Edits to a minibinder against the BRD9 bromodomain

The target is the bromodomain of human bromodomain-containing protein 9 (BRD9), a module that recognizes acetylated lysine. Its site combines loop residues with a neighboring helical surface, and the binder is a helical miniprotein of 94 residues.

Target sequence: NESTPIQQLLEHFLRQLQRKDPHGFFAFPVTDAIAPGYSMIIKHPMDFGTMKDKIVANEYKSVTEFKADFKLMCDNAMTYNRPDTVYYKLAKKILHAGFKMMSKQ

Starting binder: GPMTLEEVREFIARARARVEELERLFEERAASLEELERRFEALLEEVKAVRKEAKAQQEESYDPERLELINQLAEVIWAGSEVLDAVRERIAAR

The two are predicted to dock like this:
């Protein structure tokens, strides 16, 4: 039932990042049913749920690897979606705010 | 049972009107901030529930009209959420 110090830190970061997405737009993997052609355009999908699973499985060797997955998630959204969509706008907002938050720690 | 696409369209129209009305009350300072917060929260939970059901149906059977409504619901959530954030910021500033 005990988690490691890096797992504890990353769980803290993930909670704070998910607070920036309170309606869960990034909570689960994007499917082709809701994003036509997504799997053809985005080769390395990422989402908060997957990031949580990786923390639990102790897959992150460093904070840098966690930050890279967060950036990947946001970059994917800004690649697939046009700039005037909610998905692009939220991704851009939380990318900036999320890295700022994590730099203060 | 599940809402028809026409019922979802009608819901979207009503939800947009409610967001606009609540935003107007906020801008005019015509209602308490705490009441606006509660009303926005309730409205957004309702919109999210409708969108969640539509997404579940979309996973079972693709329909481009339903997808358009799923995205319109996301836009309502975004619009309402931006105003709710502003309400909460004003509460915190007191």
């Amino acid at each position: 039932n005990e988690s490691t110090p890096i797992q504890q830190l990353l769980e803290h970061f993930l909670r704070q990042l998910q607070r920036k997405d309170p309606h869960g737009f990034f909570a689960f993997p994007v499917t082709d049913a809701i994003a036509p052609g997504y799997s053809m355009i985005i080769k390395h999908p990422m989402d908060f749920g997957t990031m949580k699973d990786k923390i639990v499985a102790n897959e992150y060797k460093s904070v840098t690897e966690f930050k890279a997955d967060f950036k990947l998630m946001c970059d994917n959204a800004m690649t697939y979606n046009r700039p005037d969509t909610v998905y692009y706008k939220l991704a851009k907002k939380i990318l900036h705010a999320g890295f700022k938050m994590m730099s203060k720690q | 049972g599940p809402m028809t696409l026409e019922e979802v369209r009608e819901f979207i129209a009503r939800a947009r009107a409610r967001v606009e009305e609540l935003e107007r009350l906020f801008e005019e300072r015509a209602a308490s901030l705490e009441e606006l917060e509660r009303r926005f929260e309730a409205l957004l939970e309702e919109v999210k529930a409708v969108r969640k059901e539509a997404k579940a149906q979309q996973e079972e059977s693709y329909d481009p009209e339903r997808l358009e409504l799923i995205n319109q619901l996301a836009e309502v959530i975004w619009a309402g959420s931006e105003v709710l954030d502003a309400v909460r910021e004003r509460i915190a500033a007191r």

The target's loops contribute Pro22, His23, Phe25, Thr31, Ala33, Ile34 and Pro36, and its helical surface contributes Val86, Tyr87, Lys89, Leu90 and Lys93. Every structure here is computed, and each effect comes from comparing predicted interfaces, with nothing measured.

The first mutant changes leucine 67 to tryptophan and isoleucine 77 to asparagine, both in binder helix 3. Leu67 rests against target Ile34 and Pro36, and Ile77 against target His23 and Phe25. Provided both edits are present, the binder's hold is predicted to loosen greatly. The binder cannot be placed reliably. Crowding at 67 or a polar amide beside the target's rings could be responsible.

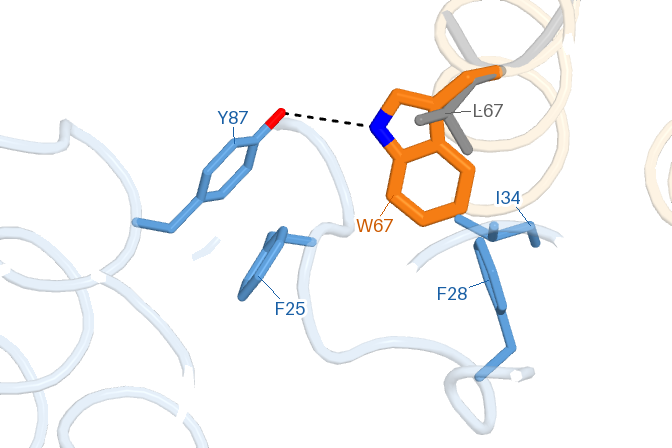
Leucine 67 to tryptophan, with the old binder laid onto the new pose, the old side chain gray, the new one orange, and target Phe25, Phe28, Ile34 and Tyr87 blue. Here and below, any dashes link polar atoms that lie close in one sampled model; the description keeps to bonds found in a majority of the models.

The next mutant changes only isoleucine 77 to leucine, beside target His23 and Phe25. Predicted affinity, with the start as reference, is roughly maintained. Leucine touches the same rings, probably because it matches isoleucine in size and hydrophobicity. Binder Lys48 moves its hydrogen bond from target His23 to the backbone of Pro22. The edit is not kept.

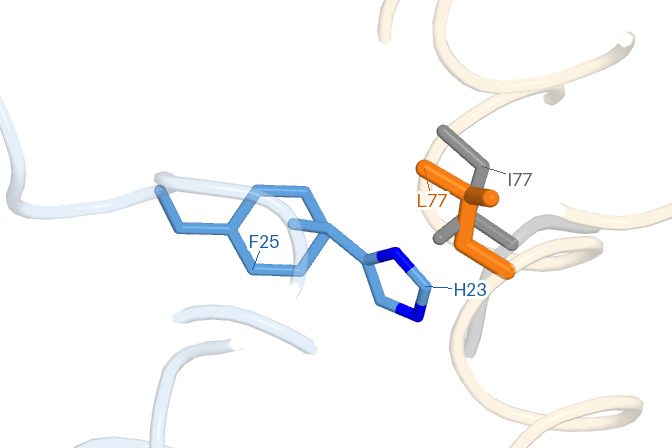
Isoleucine 77 to leucine, beside target His23 and Phe25.

Arginine 51 to phenylalanine, in helix 2, comes with tyrosine 62 to isoleucine, in the following loop. Arg51 lies against target Phe25 and hydrogen-bonds to Tyr87, while Tyr62 touches target Pro36. For this pair, the model expects binding to stay about level. Phe51 still meets target Phe25, and Ile62 shifts to target Ala33. Binder positions 51, 71 and 74 lose their contacts with target Tyr87, perhaps offset by a new salt bridge from binder Glu82 to target Lys93. Neither edit is kept.

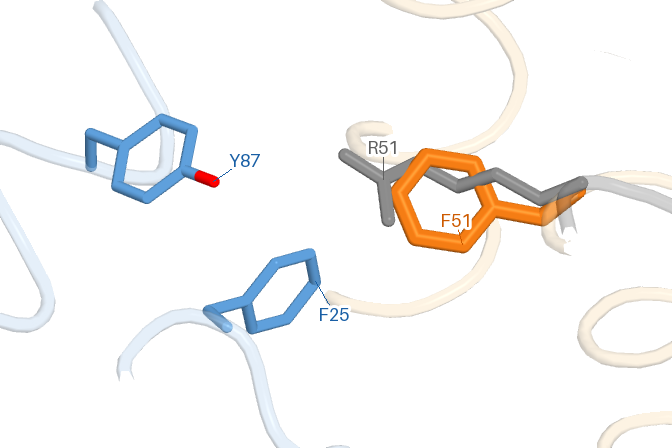
Arginine 51 to phenylalanine, with target Phe25 and Tyr87.

Lysine 48 to arginine alters a helix 2 residue that touches and hydrogen-bonds to target His23. With this edit in the starting design, the modelled hold loosens. Arginine makes the same contacts, and binder Glu82 gains a salt bridge to target Lys93, so the contacts do not explain the decline.

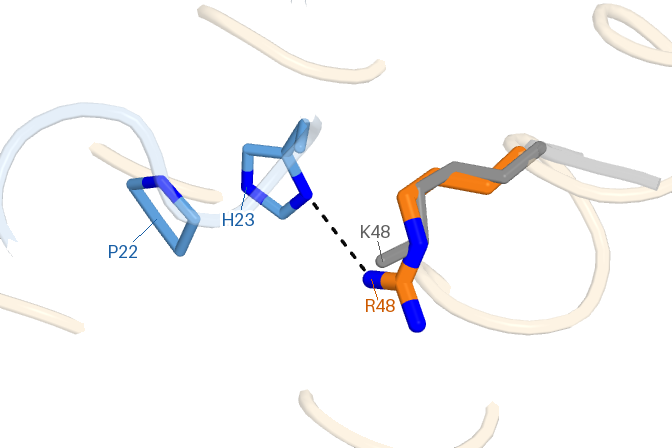
Lysine 48 to arginine, near target Pro22 and His23.

Glutamine 58 to tyrosine, in helix 2, is paired with glutamate 75 to methionine, in helix 3. Gln58 touches target Ala33 and hydrogen-bonds to its backbone, and Glu75 leans on target Val86. Predicted affinity decreases sharply from the start. No dependable bound arrangement emerges. A rigid ring may be unable to replace glutamine's backbone bond, but either edit could be the cause.

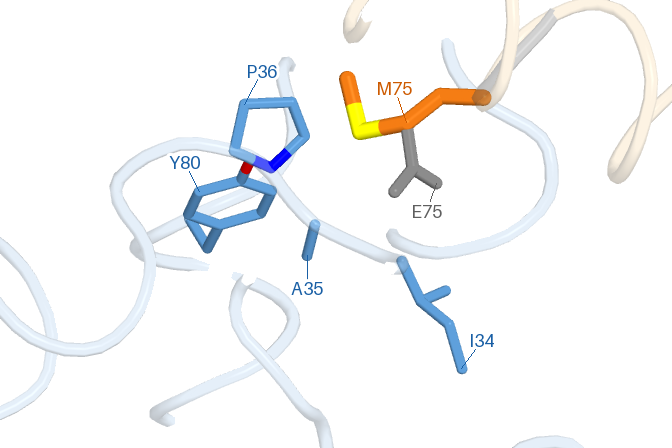
Glutamate 75 to methionine, with the old binder overlaid on the new pose and target Ile34, Ala35, Pro36 and Tyr80 drawn.

Glutamine 58 to alanine and leucine 67 to valine shorten the side chains facing target Ala33, Ile34 and Pro36. For these edits, the model expects binding to fall. Ala58 only grazes target Ala33 and Ile34, while Val67 keeps leucine's partners. The lost backbone hydrogen bond is a plausible cause, though the smaller valine may contribute.

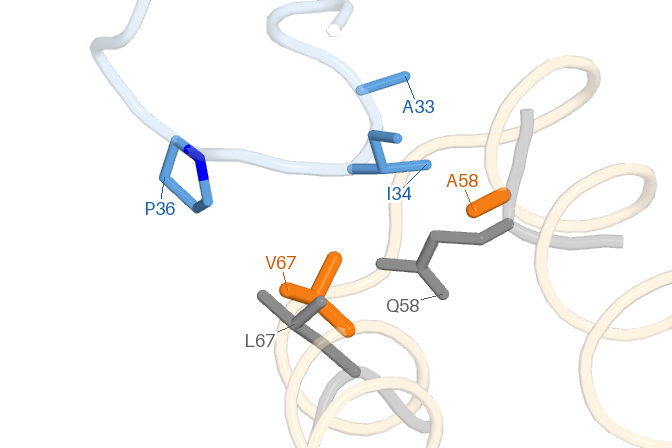
Leucine 67 to valine and glutamine 58 to alanine, with target Ala33, Ile34 and Pro36.

Aspartate 85 to glutamate lengthens the helix 3 residue that forms a salt bridge with target Lys93. Provided glutamate is present, the hold is predicted to loosen greatly. The binder's placement becomes uncertain. Since the charge is unchanged, side-chain reach may matter, although there are no reliable contacts to confirm it.

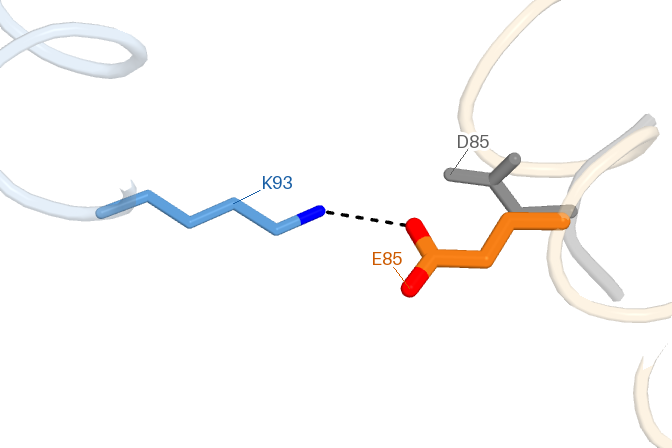
Aspartate 85 to glutamate, with target Lys93.

Arginine 51 to phenylalanine now comes alone, at the position facing target Phe25 and Tyr87. Computed affinity is about maintained. The new ring meets target Phe25, the contacts with target Tyr87 again disappear, and binder Glu82 again pairs with target Lys93. This apparently even trade therefore needs no edit at 62. The start remains the best design so far.

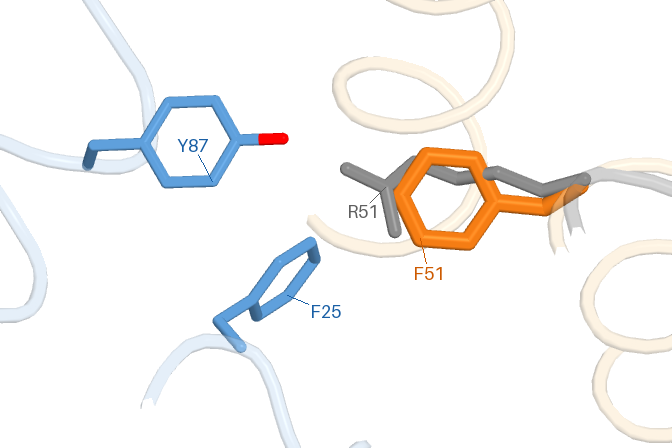
Arginine 51 to phenylalanine, beside target Phe25 and Tyr87.

Lysine 55 to methionine, in helix 2, accompanies isoleucine 77 to leucine. Lys55 lies on target Ile34, and Ile77 on target His23 and Phe25. For this pair, the model expects binding to rise, and both edits are carried forward. The new residues keep the same partners, while binder Lys48 loses its hydrogen bond to target His23. Leu77 alone makes little difference, which points to Met55, at least in this combination. Methionine probably suits target Ile34 because it brings a flexible nonpolar chain without a charge.

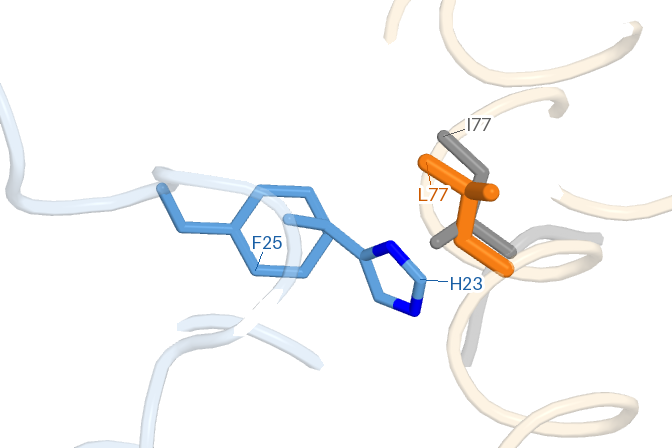
Isoleucine 77 to leucine, with target His23 and Phe25.

Methionine 55 to isoleucine comes with tryptophan 78 to glutamine. Met55 touches target Ile34, and Trp78, in helix 3, spans target Val86, Lys89 and Leu90. With both present, the predicted hold stays about the same. Ile55 keeps its partner, but Gln78 reaches only target Val86, which binder Glu75 leaves. Target His23 now hydrogen-bonds to the backbone of binder Leu77 and merely touches binder Ser81. These shifts may balance out, and neither edit is kept.

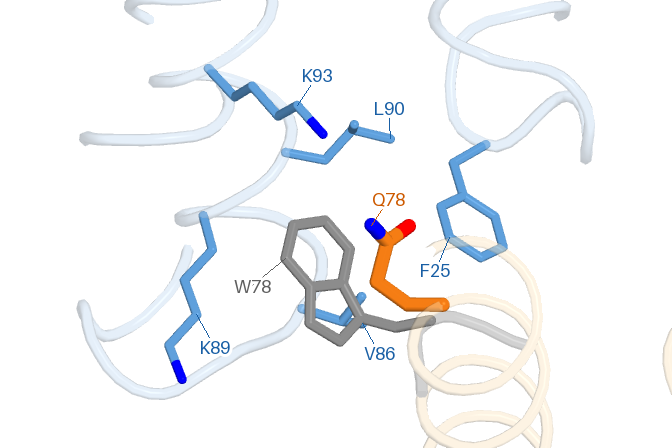
Tryptophan 78 to glutamine, with target Phe25, Val86, Lys89, Leu90 and Lys93.

Lysine 48 to arginine returns, in a design where Lys48 touches target His23 without a hydrogen bond. Predicted affinity, with the best design so far as reference, increases, and the edit is kept. Arg48 restores the bond. This may explain the contrast with the starting design, where lysine already makes that bond and arginine has none to restore.

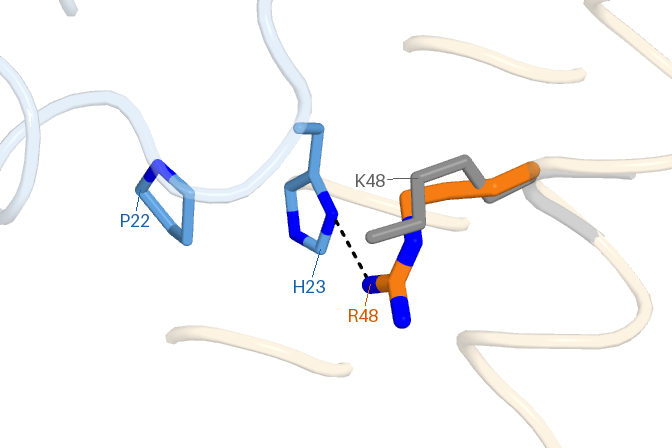
Lysine 48 to arginine, beside target Pro22 and His23.

Glutamate 59 to tyrosine replaces a helix 2 residue that touches and hydrogen-bonds to target Thr31. For this edit, the model expects binding to fall steeply. Tyr59 leaves Thr31 for target Ile34. Binder Leu44, Gln58 and Glu75 lose their packing against target His23, Ala33 and Val86 respectively, though Glu75 gains a hydrogen bond to that valine's backbone. The bulky ring seems to remove a polar anchor and unsettle the wider interface.

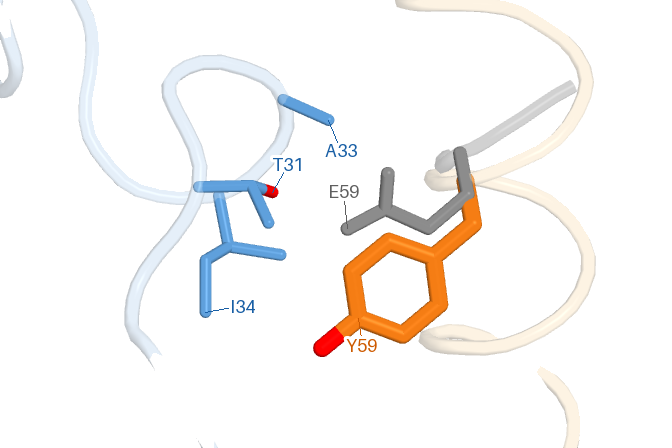
Glutamate 59 to tyrosine, with target Thr31, Ala33 and Ile34.

Arginine 48 to isoleucine is combined with tryptophan 78 to methionine. Arg48 bonds to target His23, and Trp78 covers target Val86, Lys89 and Leu90. Provided both edits are present, the modelled hold loosens. Ile48 scarcely reaches target His23, and Met78 settles against target Phe25 and Val86. Binder Ser81 gains packing against His23, but binder Leu44 and Gln58 lose theirs. Since another mutant tolerates losing Trp78, the missing arginine bond is the likelier cause, though it is not isolated.

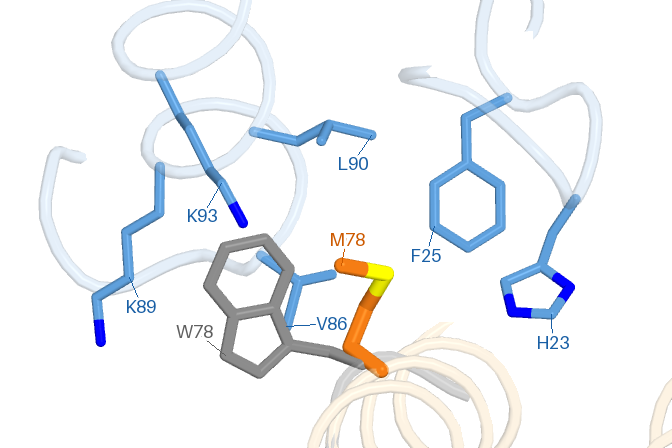
Tryptophan 78 to methionine, with target His23, Phe25, Val86, Lys89, Leu90 and Lys93.

Serine 32 to proline, in a binder loop, comes with leucine 44 to phenylalanine, in helix 2. Ser32 has no lasting contact with the target, and Leu44 touches target His23. Predicted affinity increases slightly, and both edits are kept. Phe44 meets the same histidine, while Pro32 stays off the interface. The aromatic ring may fit better, or proline may stiffen the loop, and this mutant cannot separate the two.

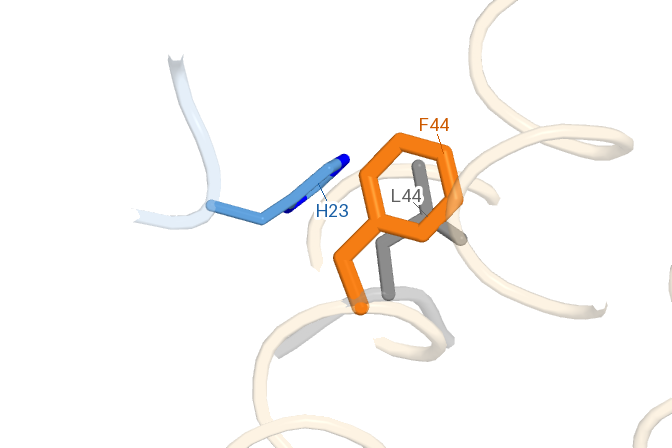
Leucine 44 to phenylalanine, beside target His23.

The best design overall carries Pro32, Phe44, Arg48, Met55 and Leu77. Its interface is modelled with confidence, and it is predicted to bind far better than the start.

Final binder: GPMTLEEVREFIARARARVEELERLFEERAAPLEELERRFEALFEEVRAVRKEAMAQQEESYDPERLELINQLAEVLWAGSEVLDAVRERIAAR

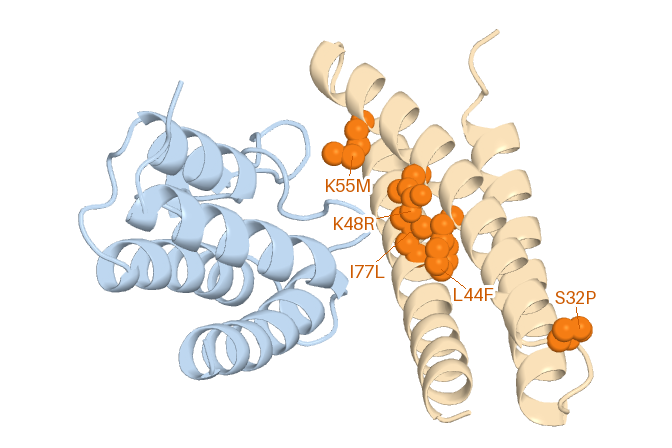
The final complex, with the target pale blue, the binder pale orange and side chains that differ from the start as orange spheres.

The predictions favor a binder that surrounds target His23 and Phe25, with nonpolar side chains at binder positions 44, 74 and 77 and hydrogen bonds from Arg48 and Ser81. Arginine at 48 helps only in the design already carrying Met55 and Leu77. Against target Ile34 and Pro36, they favor moderately sized hydrophobic residues, binder Met55 and Leu67, with binder Gln58 and Glu59 bonding to target Ala33 and Thr31. Opposite target Lys93, they prefer the short acid Asp85. Binder positions 51, 62 and 78 appear more tolerant.

The predictions disfavor tyrosine at binder position 59 and glutamate at 85. Paired edits suggest, less certainly, avoiding great bulk at 67, a polar residue at 77, and replacements that give up the hydrogen bonds at 48 or 58.